Client: The site on this bacterial glutaredoxin mixes exposed hydrophobic side chains with acidic and basic ones. How does an antibody Fv cover the greasy parts while satisfying the charges beside them?

Target: MRKLKLYYFDECLFCKKVIQYMERNNIEVEMANIHKDPKNKEELIKLGGKEQVPMLLIDGKPLYESDDIIKWLKENM

Starting Fv: VH: QVQLQETGGGLVQPGASMKLSCKASGFEFGMYYIYWVRQRPGQGLEWVAWINDPIEATDYNDKVKGRATITRDTSSNTAYLQMSSLTSEDTAVYYCARFSDRDRYWGQGTTVTVSS VL: DIVLTQTPLTLPVSPGQRATISCRASQSYDELLNSFLQWYQQKPGQPPKLLVYWASNLASGVPARFSGSGSGTDFTLTIHPVEPEDFATYFCQQDGVRHMTFGGGTKLEIK

Modelled complex:
């Protein structure tokens, strides 16, 4: 099993697209809300290099863009 | 290449209904938000509605909620905006758009004029 | 909803000069509005053309005389030098939250 972590915030529309896809497909990943814990925002910037969400961390490697994240989940989960 | 083409505009009477079509090519609707955005004469742009097929979700601007319906037909790769109880405030160019995180594609627009 | 307020409404400039257009957002999501803030150019009878995405990234094919900057609630589009083809209306836009909103527009006019 790959280690997956999704960086997001609650109001984010493109984050919601990814989250709803995961829910419909019974995919569970570790969730990192960047508004509720400043450590998650620090991690997003450090690991991803940009202050942009959604970001899926895949075995420590960042993947941006909600459409690319969903494509990856569809192909690998 | 991504293309969007709107049809169905024209002159309608106050209180009537309309149904606009947005034919897409170069992509399947699938993972994308499809938007309707309108522009009143000489004014700015106003979001009307969006649809996202994979999550079976829609949302509407409060100004049109209750009288607007956005739908799509996967077999024809076409999205629709249906609105009822039209008033002169609905007179606008209506654009169909595909927005993703970084990409912004617009159609050419179709004009709706609500006049007696 | 996030209200985007553009200033000025009309900006007269001469070709060769610098144009600066402001967009102020009514709220920010911990500086993340940058990731959802766009600038468009629109000429009469045409759909909007994307110039800048995510506050500061030039869209493909957009000349380097266009630049975007800003963070939090304050964003700026700069055109330097202004060319004759740049006289148009410019809009800011955000689409990272449920209800997409646009600024009211700035008309760049020949002085």
């Amino acid at each position: 099993m790959r280690k997956l972590k999704l960086y997001y915030f609650d109001e984010c529309l493109f984050c919601k697209k990814v989250i709803q896809y995961m829910e419909r497909n019974n995919i569970e990943v570790e969730m990192a809300n960047i508004h509720k814990d400043p450590k998650n925002k620090e991690e997003l910037i450090k690991l991803g290099g940009k202050e942009q969400v959604p970001m899926l961390l895949i075995d420590g490697k960042p993947l941006y863009e909600s459409d690319d994240i969903i494509k990856w989940l569809k192909e690998n989960m | 290449q991504v293309q969007l083409q709107e049809t169905g505009g024209g002159l309608v009477q106050p209180g009537a209904s309309m149904k606009l079509s947005c034919k897409a090519s170069g992509f399947e609707f699938g993972m994308y938000y499809i938007y309707w955005v309108r522009q009143r004469p000489g004014q700015g742009l106003e979001w009307v509605a969006w649809i996202n097929d994979p999550i079976e979700a829609t949302d509407y601007n409060d100004k049109v909620k209750g009288r607007a319906t956005i739908t799509r037909d996967t077999s024809s790769n076409t999205a629709y905006l249906q609105m009822s109880s039209l008033t002169s405030e609905d007179t606008a160019v209506y654009y169909c758009a595909r927005f993703s995180d970084r990409d912004r594609y617009w159609g050419q627009g179709t004009t709706v004029t609500v006049s007696s | 909803d996030i209200v985007l307020t553009q200033t000025p409404l009309t900006l007269p400039v001469s070709p060769g000069q610098r144009a600066t257009i402001s967009c102020r957002a009514s709220q920010s999501y911990d500086e993340l509005l940058n990731s959802f803030l766009q600038w468009y150019q629109q000429k009469p009878g045409q759909p909007p053309k994307l110039l800048v995405y995510w506050a500061s990234n030039l869209a493909s094919g957009v000349p380097a005389r266009f630049s975007g900057s800003g963070s939090g609630t304050d964003f700026t589009l700069t055109i330097h030098p202004v060319e004759p083809e740049d006289f148009a209306t410019y809009f800011c836009q955000q689409d990272g939250v449920r209800h997409m909103t646009f600024g009211g527009g700035t008309k760049l006019e020949i002085k």

Consultant: We can judge that edit by edit, numbering each chain sequentially. Every structure and binding verdict here is computed, not measured.

Client: Would heavy F99Y be predicted to bind less well than the starting design?

Consultant: Yes, less well. The phenylalanine in CDR-H3 only grazes target F14, and tyrosine yields no reliable pose. The added hydroxyl may be hard to accommodate, but the contacts cannot confirm that.

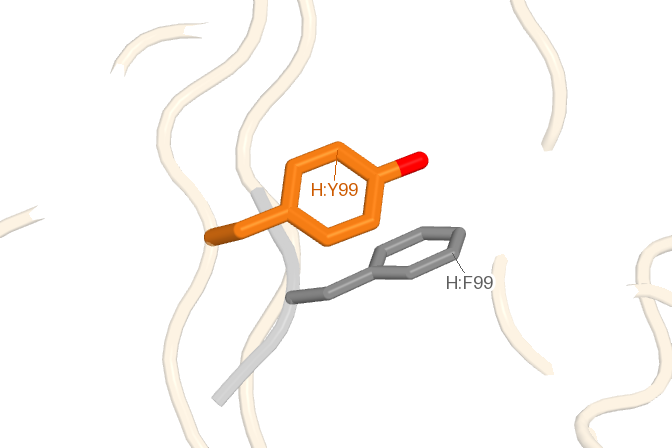
Heavy F99Y, with the old side chain gray, the new one orange, and no target residue (otherwise blue) near enough to draw. Each close-up shows one of several predicted models, with close polar atoms joined by dashes; the text goes by what most predictions agree on, which may be fewer bonds.

Client: Does heavy I55V improve predicted binding?

Consultant: Yes, an improvement. In CDR-H2, isoleucine rests against target Q20, while valine contacts both Q20 and R24. The heavy G30 backbone also gains a hydrogen bond to target K74. Perhaps the smaller side chain lets the loop settle against the helix. This becomes the best design so far.

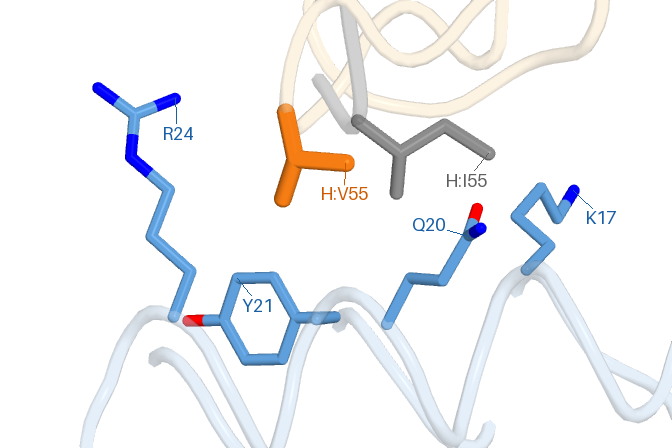
Heavy I55V with target K17, Q20, Y21 and R24.

Client: Rate heavy N52L + light S35N: helps, hurts, or neutral?

Consultant: It helps in the prediction, and both edits carry forward. The CDR-H2 leucine trades asparagine's hydrogen bond to target Q20 for packing, and keeps contact with K17, plausibly suiting their carbon stems. In CDR-L1, asparagine leans on target Q52, which serine only brushes. Contacts elsewhere come and go, and neither edit can take sole credit.

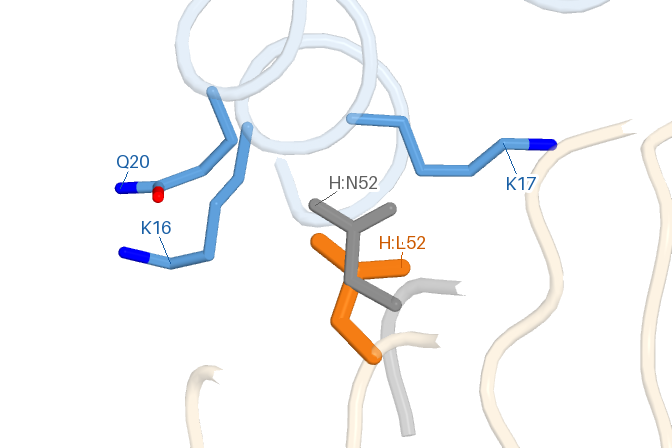
Heavy N52L with target K16, K17 and Q20.

Client: Claim: heavy Y33R + heavy S100A binds better than the best design so far. Agree or disagree?

Consultant: Disagree; predicted binding is far worse. Tyrosine in CDR-H1 hydrogen-bonds to the target L13 backbone and lies against L13 and K17. Arginine keeps the L13 contacts but loses K17, possibly through charge repulsion. The CDR-H3 alanine, like serine, makes only glancing contact, though the pairing leaves the blame uncertain.

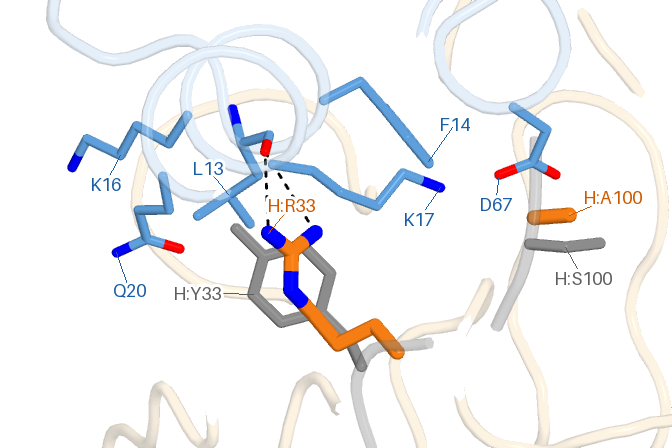
Heavy Y33R + heavy S100A with target L13, F14, K16, K17, Q20 and D67.

Client: Would heavy S100G alone weaken predicted binding?

Consultant: No, it binds about as well. Serine and glycine both skim target F14, K17 and D67, so the hydroxyl seems dispensable. Serine stays.

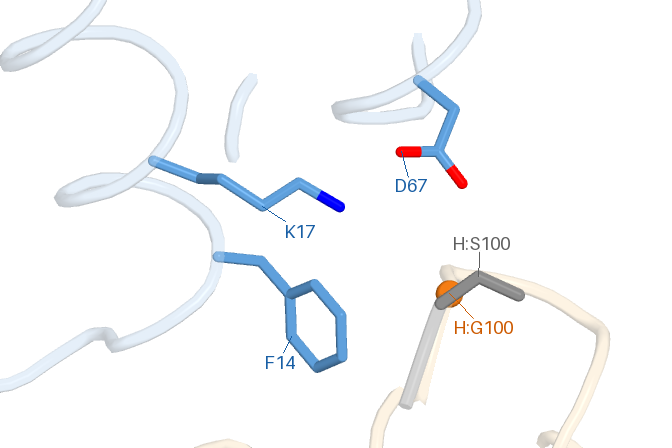
Heavy S100G with target F14, K17 and D67.

Client: Is heavy Y33Q a predicted improvement?

Consultant: No, a large regression. Glutamine loses the hydrogen bond to target L13 and hardly reaches L13 or K17. A new salt bridge from heavy R102 to target D68 does not compensate. This isolates the tyrosine, whose ring probably supplies packing while positioning its hydroxyl.

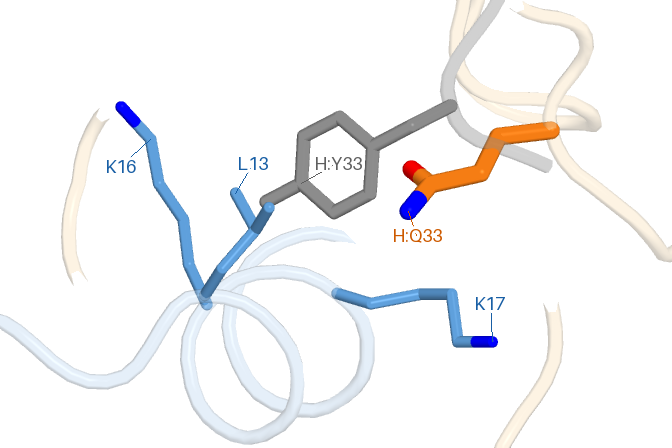
Heavy Y33Q with target L13, K16 and K17.

Client: How do you rate light D30Q + light F36Y?

Consultant: Neutral, as modelled. Both sit in CDR-L1. Glutamine hydrogen-bonds to target K41, whereas aspartate just brushes E51. Tyrosine preserves phenylalanine's packing on target F14 and adds a hydrogen bond to the V53 backbone. The new bonds may only repay the cost of displacing water. Neither edit is kept.

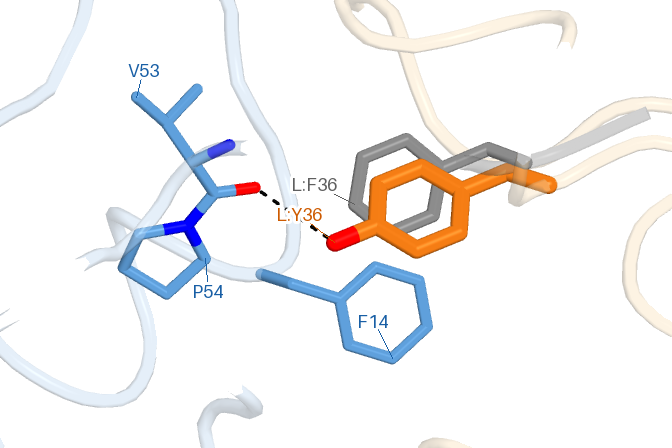
Light F36Y with target F14, V53 and P54.

Client: Suppose I claim heavy Y33D + light F36G binds better. Do you agree?

Consultant: I disagree; it is computed to bind far worse. Aspartate forms a salt bridge with target K17 but gives up tyrosine's packing and its bond to L13. Glycine leaves target F14, and light G96 loses its backbone bond to L13. New charge pairing apparently cannot replace two rings, whose separate costs are unresolved here.

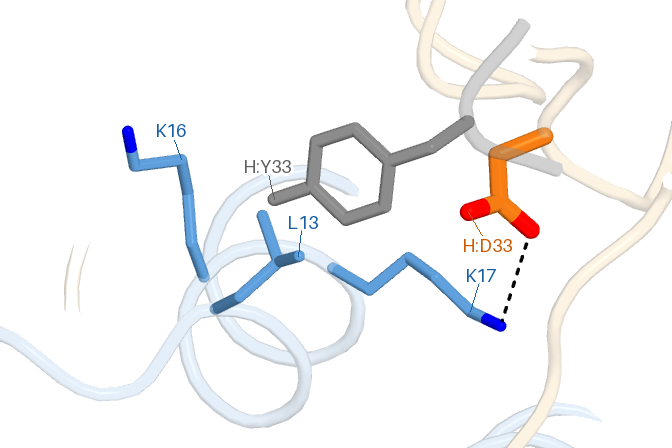
Heavy Y33D with target L13, K16 and K17.

Client: Would light D30T + light V97P be expected to bind less well?

Consultant: Yes, less well. Threonine loses aspartate's faint contact with target E51. In CDR-L3, valine sits against target F9, but proline meets E11 instead. Leaving that aromatic surface may matter, although heavy-chain contacts also shift and neither edit is isolated.

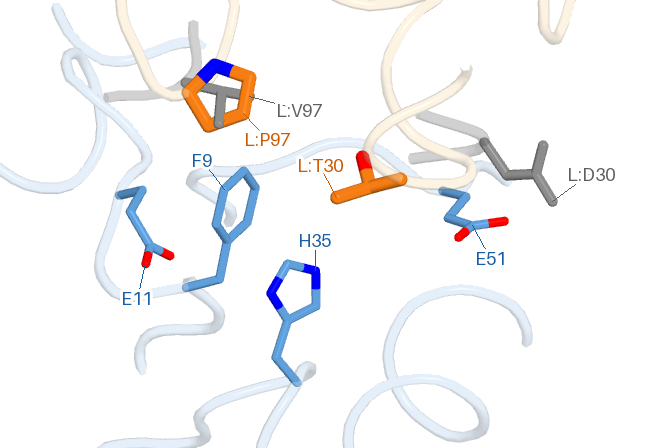
Light D30T + light V97P with target F9, E11, H35 and E51.

Client: Does light N35L represent an improvement?

Consultant: No; predicted binding is neither better nor worse. Asparagine contacts target Q52, while leucine finds no lasting partner, so that contact seems to contribute little. Asparagine stays.

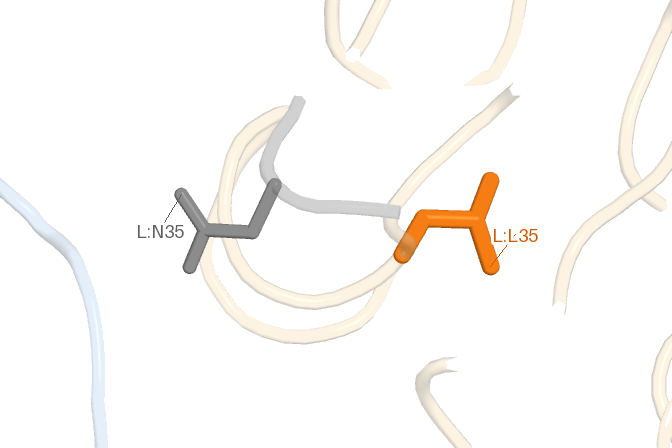
Light N35L, with the old binder overlaid on the new pose and no target residue near enough to draw.

Client: Light L32V: helps, hurts, or neutral?

Consultant: Neutral in the model. This CDR-L1 leucine packs against target F9; valine does too, and also meets E51. Either hydrophobic side chain appears adequate, and leucine remains.

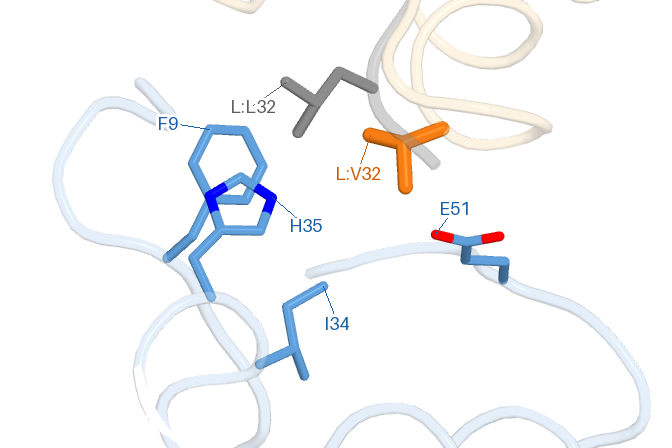
Light L32V with target F9, I34, H35 and E51.

Client: Claim: heavy D101M is a better binder. Agree or disagree?

Consultant: Disagree; the prediction is far worse, with no dependable pose. The CDR-H3 aspartate sits near acidic target E65 and D67, yet hydrogen-bonds to the S66 side chain and the backbones of S66 and D67. Backbone amides at the start of a helix suit a carboxylate, and methionine cannot mimic one. That network probably outweighs the repulsion.

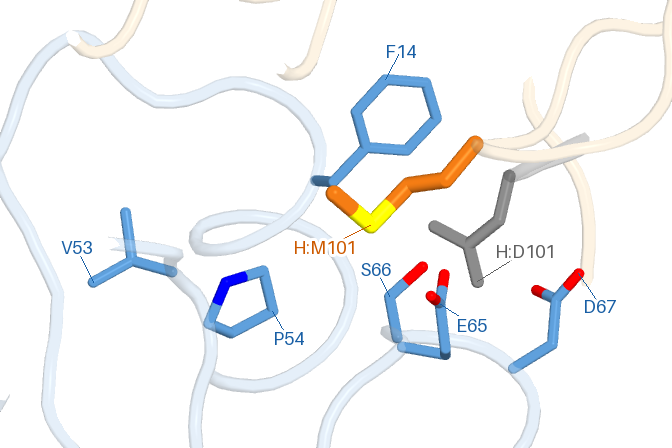
Heavy D101M with target F14, V53, P54, E65, S66 and D67.

Client: Would heavy L52Q + light N35D lower predicted binding?

Consultant: Yes, by a large margin, and no pose is trustworthy. The edits replace leucine against target K17 and Q20 and asparagine against target Q52. Glutamine may pack less well, or aspartate may repel nearby target E51, but both explanations are conjecture.

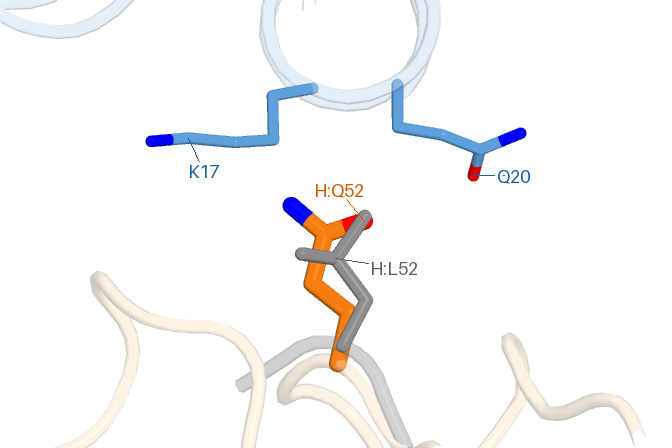
Heavy L52Q, overlaid on the earlier design's pose, with target K17 and Q20.

Client: Does light V97I make for a better binder?

Consultant: Yes, a predicted improvement, making it the best design so far. Both side chains rest on target F9, so no new partner explains the gain. Isoleucine's extra carbon may cover the ring more fully.

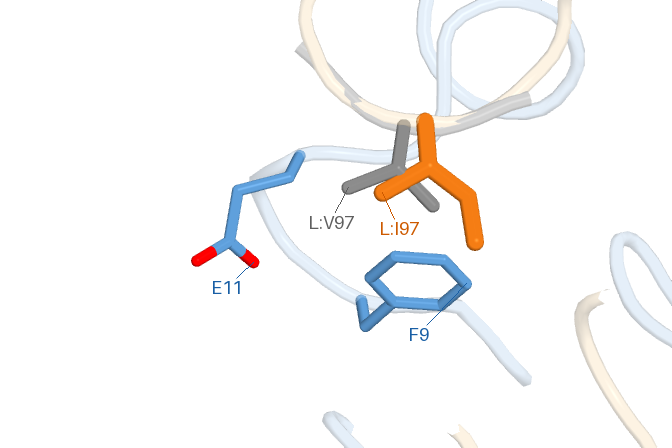
Light V97I with target F9 and E11.

Client: What is your rating of heavy L52Y?

Consultant: It hurts predicted binding. Tyrosine retains leucine's packing on target K17 and Q20 and adds a hydrogen bond to the K17 backbone. However, heavy M31 loses its own bond to K17 and its packing on K17 and Y21, despite heavy E28 gaining a salt bridge to target K74. The ring may crowd its neighbour. Leucine stays.

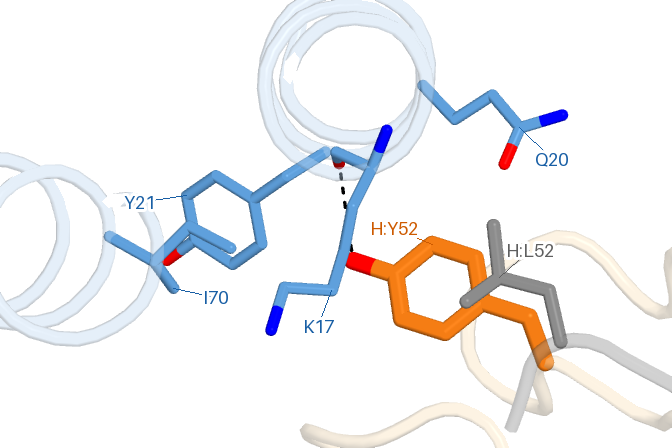
Heavy L52Y with target K17, Q20, Y21 and I70.

Client: Would you agree that heavy F29I binds better?

Consultant: No, it is predicted to bind worse. The CDR-H1 phenylalanine lies against target K74, while isoleucine makes no stable contact. Heavy M31 also loses hold of target K17 and I70, suggesting that the ring supports the loop's shape.

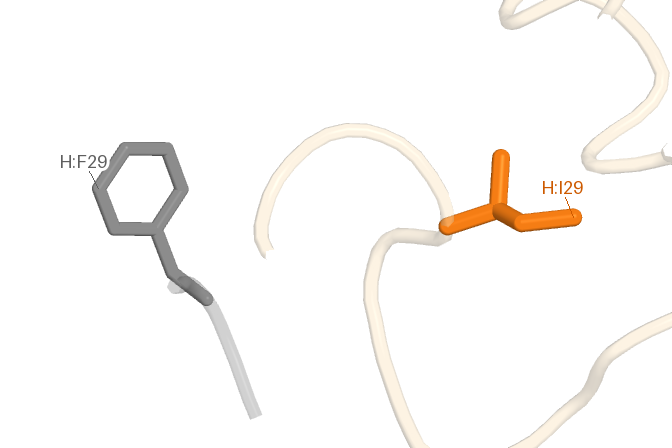
Heavy F29I, with the old binder overlaid on the new pose and no target residue near enough to draw.

Client: Which design is best overall?

Consultant: The one carrying heavy I55V + heavy N52L + light S35N + light V97I. It is predicted to bind far better than the start, with a confidently modelled interface.

Final Fv: VH: QVQLQETGGGLVQPGASMKLSCKASGFEFGMYYIYWVRQRPGQGLEWVAWILDPVEATDYNDKVKGRATITRDTSSNTAYLQMSSLTSEDTAVYYCARFSDRDRYWGQGTTVTVSS VL: DIVLTQTPLTLPVSPGQRATISCRASQSYDELLNNFLQWYQQKPGQPPKLLVYWASNLASGVPARFSGSGSGTDFTLTIHPVEPEDFATYFCQQDGIRHMTFGGGTKLEIK

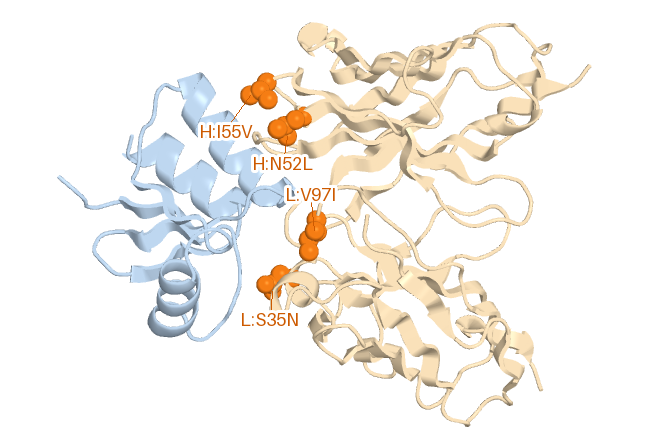
The final complex, with the target pale blue, the binder pale orange, and changed side chains as orange spheres.

Client: So what does this target want?

Consultant: The predictions favor two anchors: tyrosine at heavy 33 against target L13 and K17, and aspartate at heavy 101 bonding to target S66 and D67. Along the target helix from K17 to R24, they favor compact hydrophobic side chains, leucine at heavy 52 and valine at heavy 55, beside an undisturbed heavy M31. Phenylalanine is preferred at heavy 29 and heavy 99.

Target F9 suits aliphatic partners: isoleucine at light 97 and leucine or valine at light 32. Target F14 appears to suit an aromatic ring at light 36. Heavy 100 tolerates glycine, and light 35 tolerates leucine.

Avoid trading interface rings for polar or charged side chains, adding bulk at heavy 52, or removing a well-bonded aspartate just because acids lie nearby. An extra hydrogen bond or salt bridge does not by itself mean better predicted binding.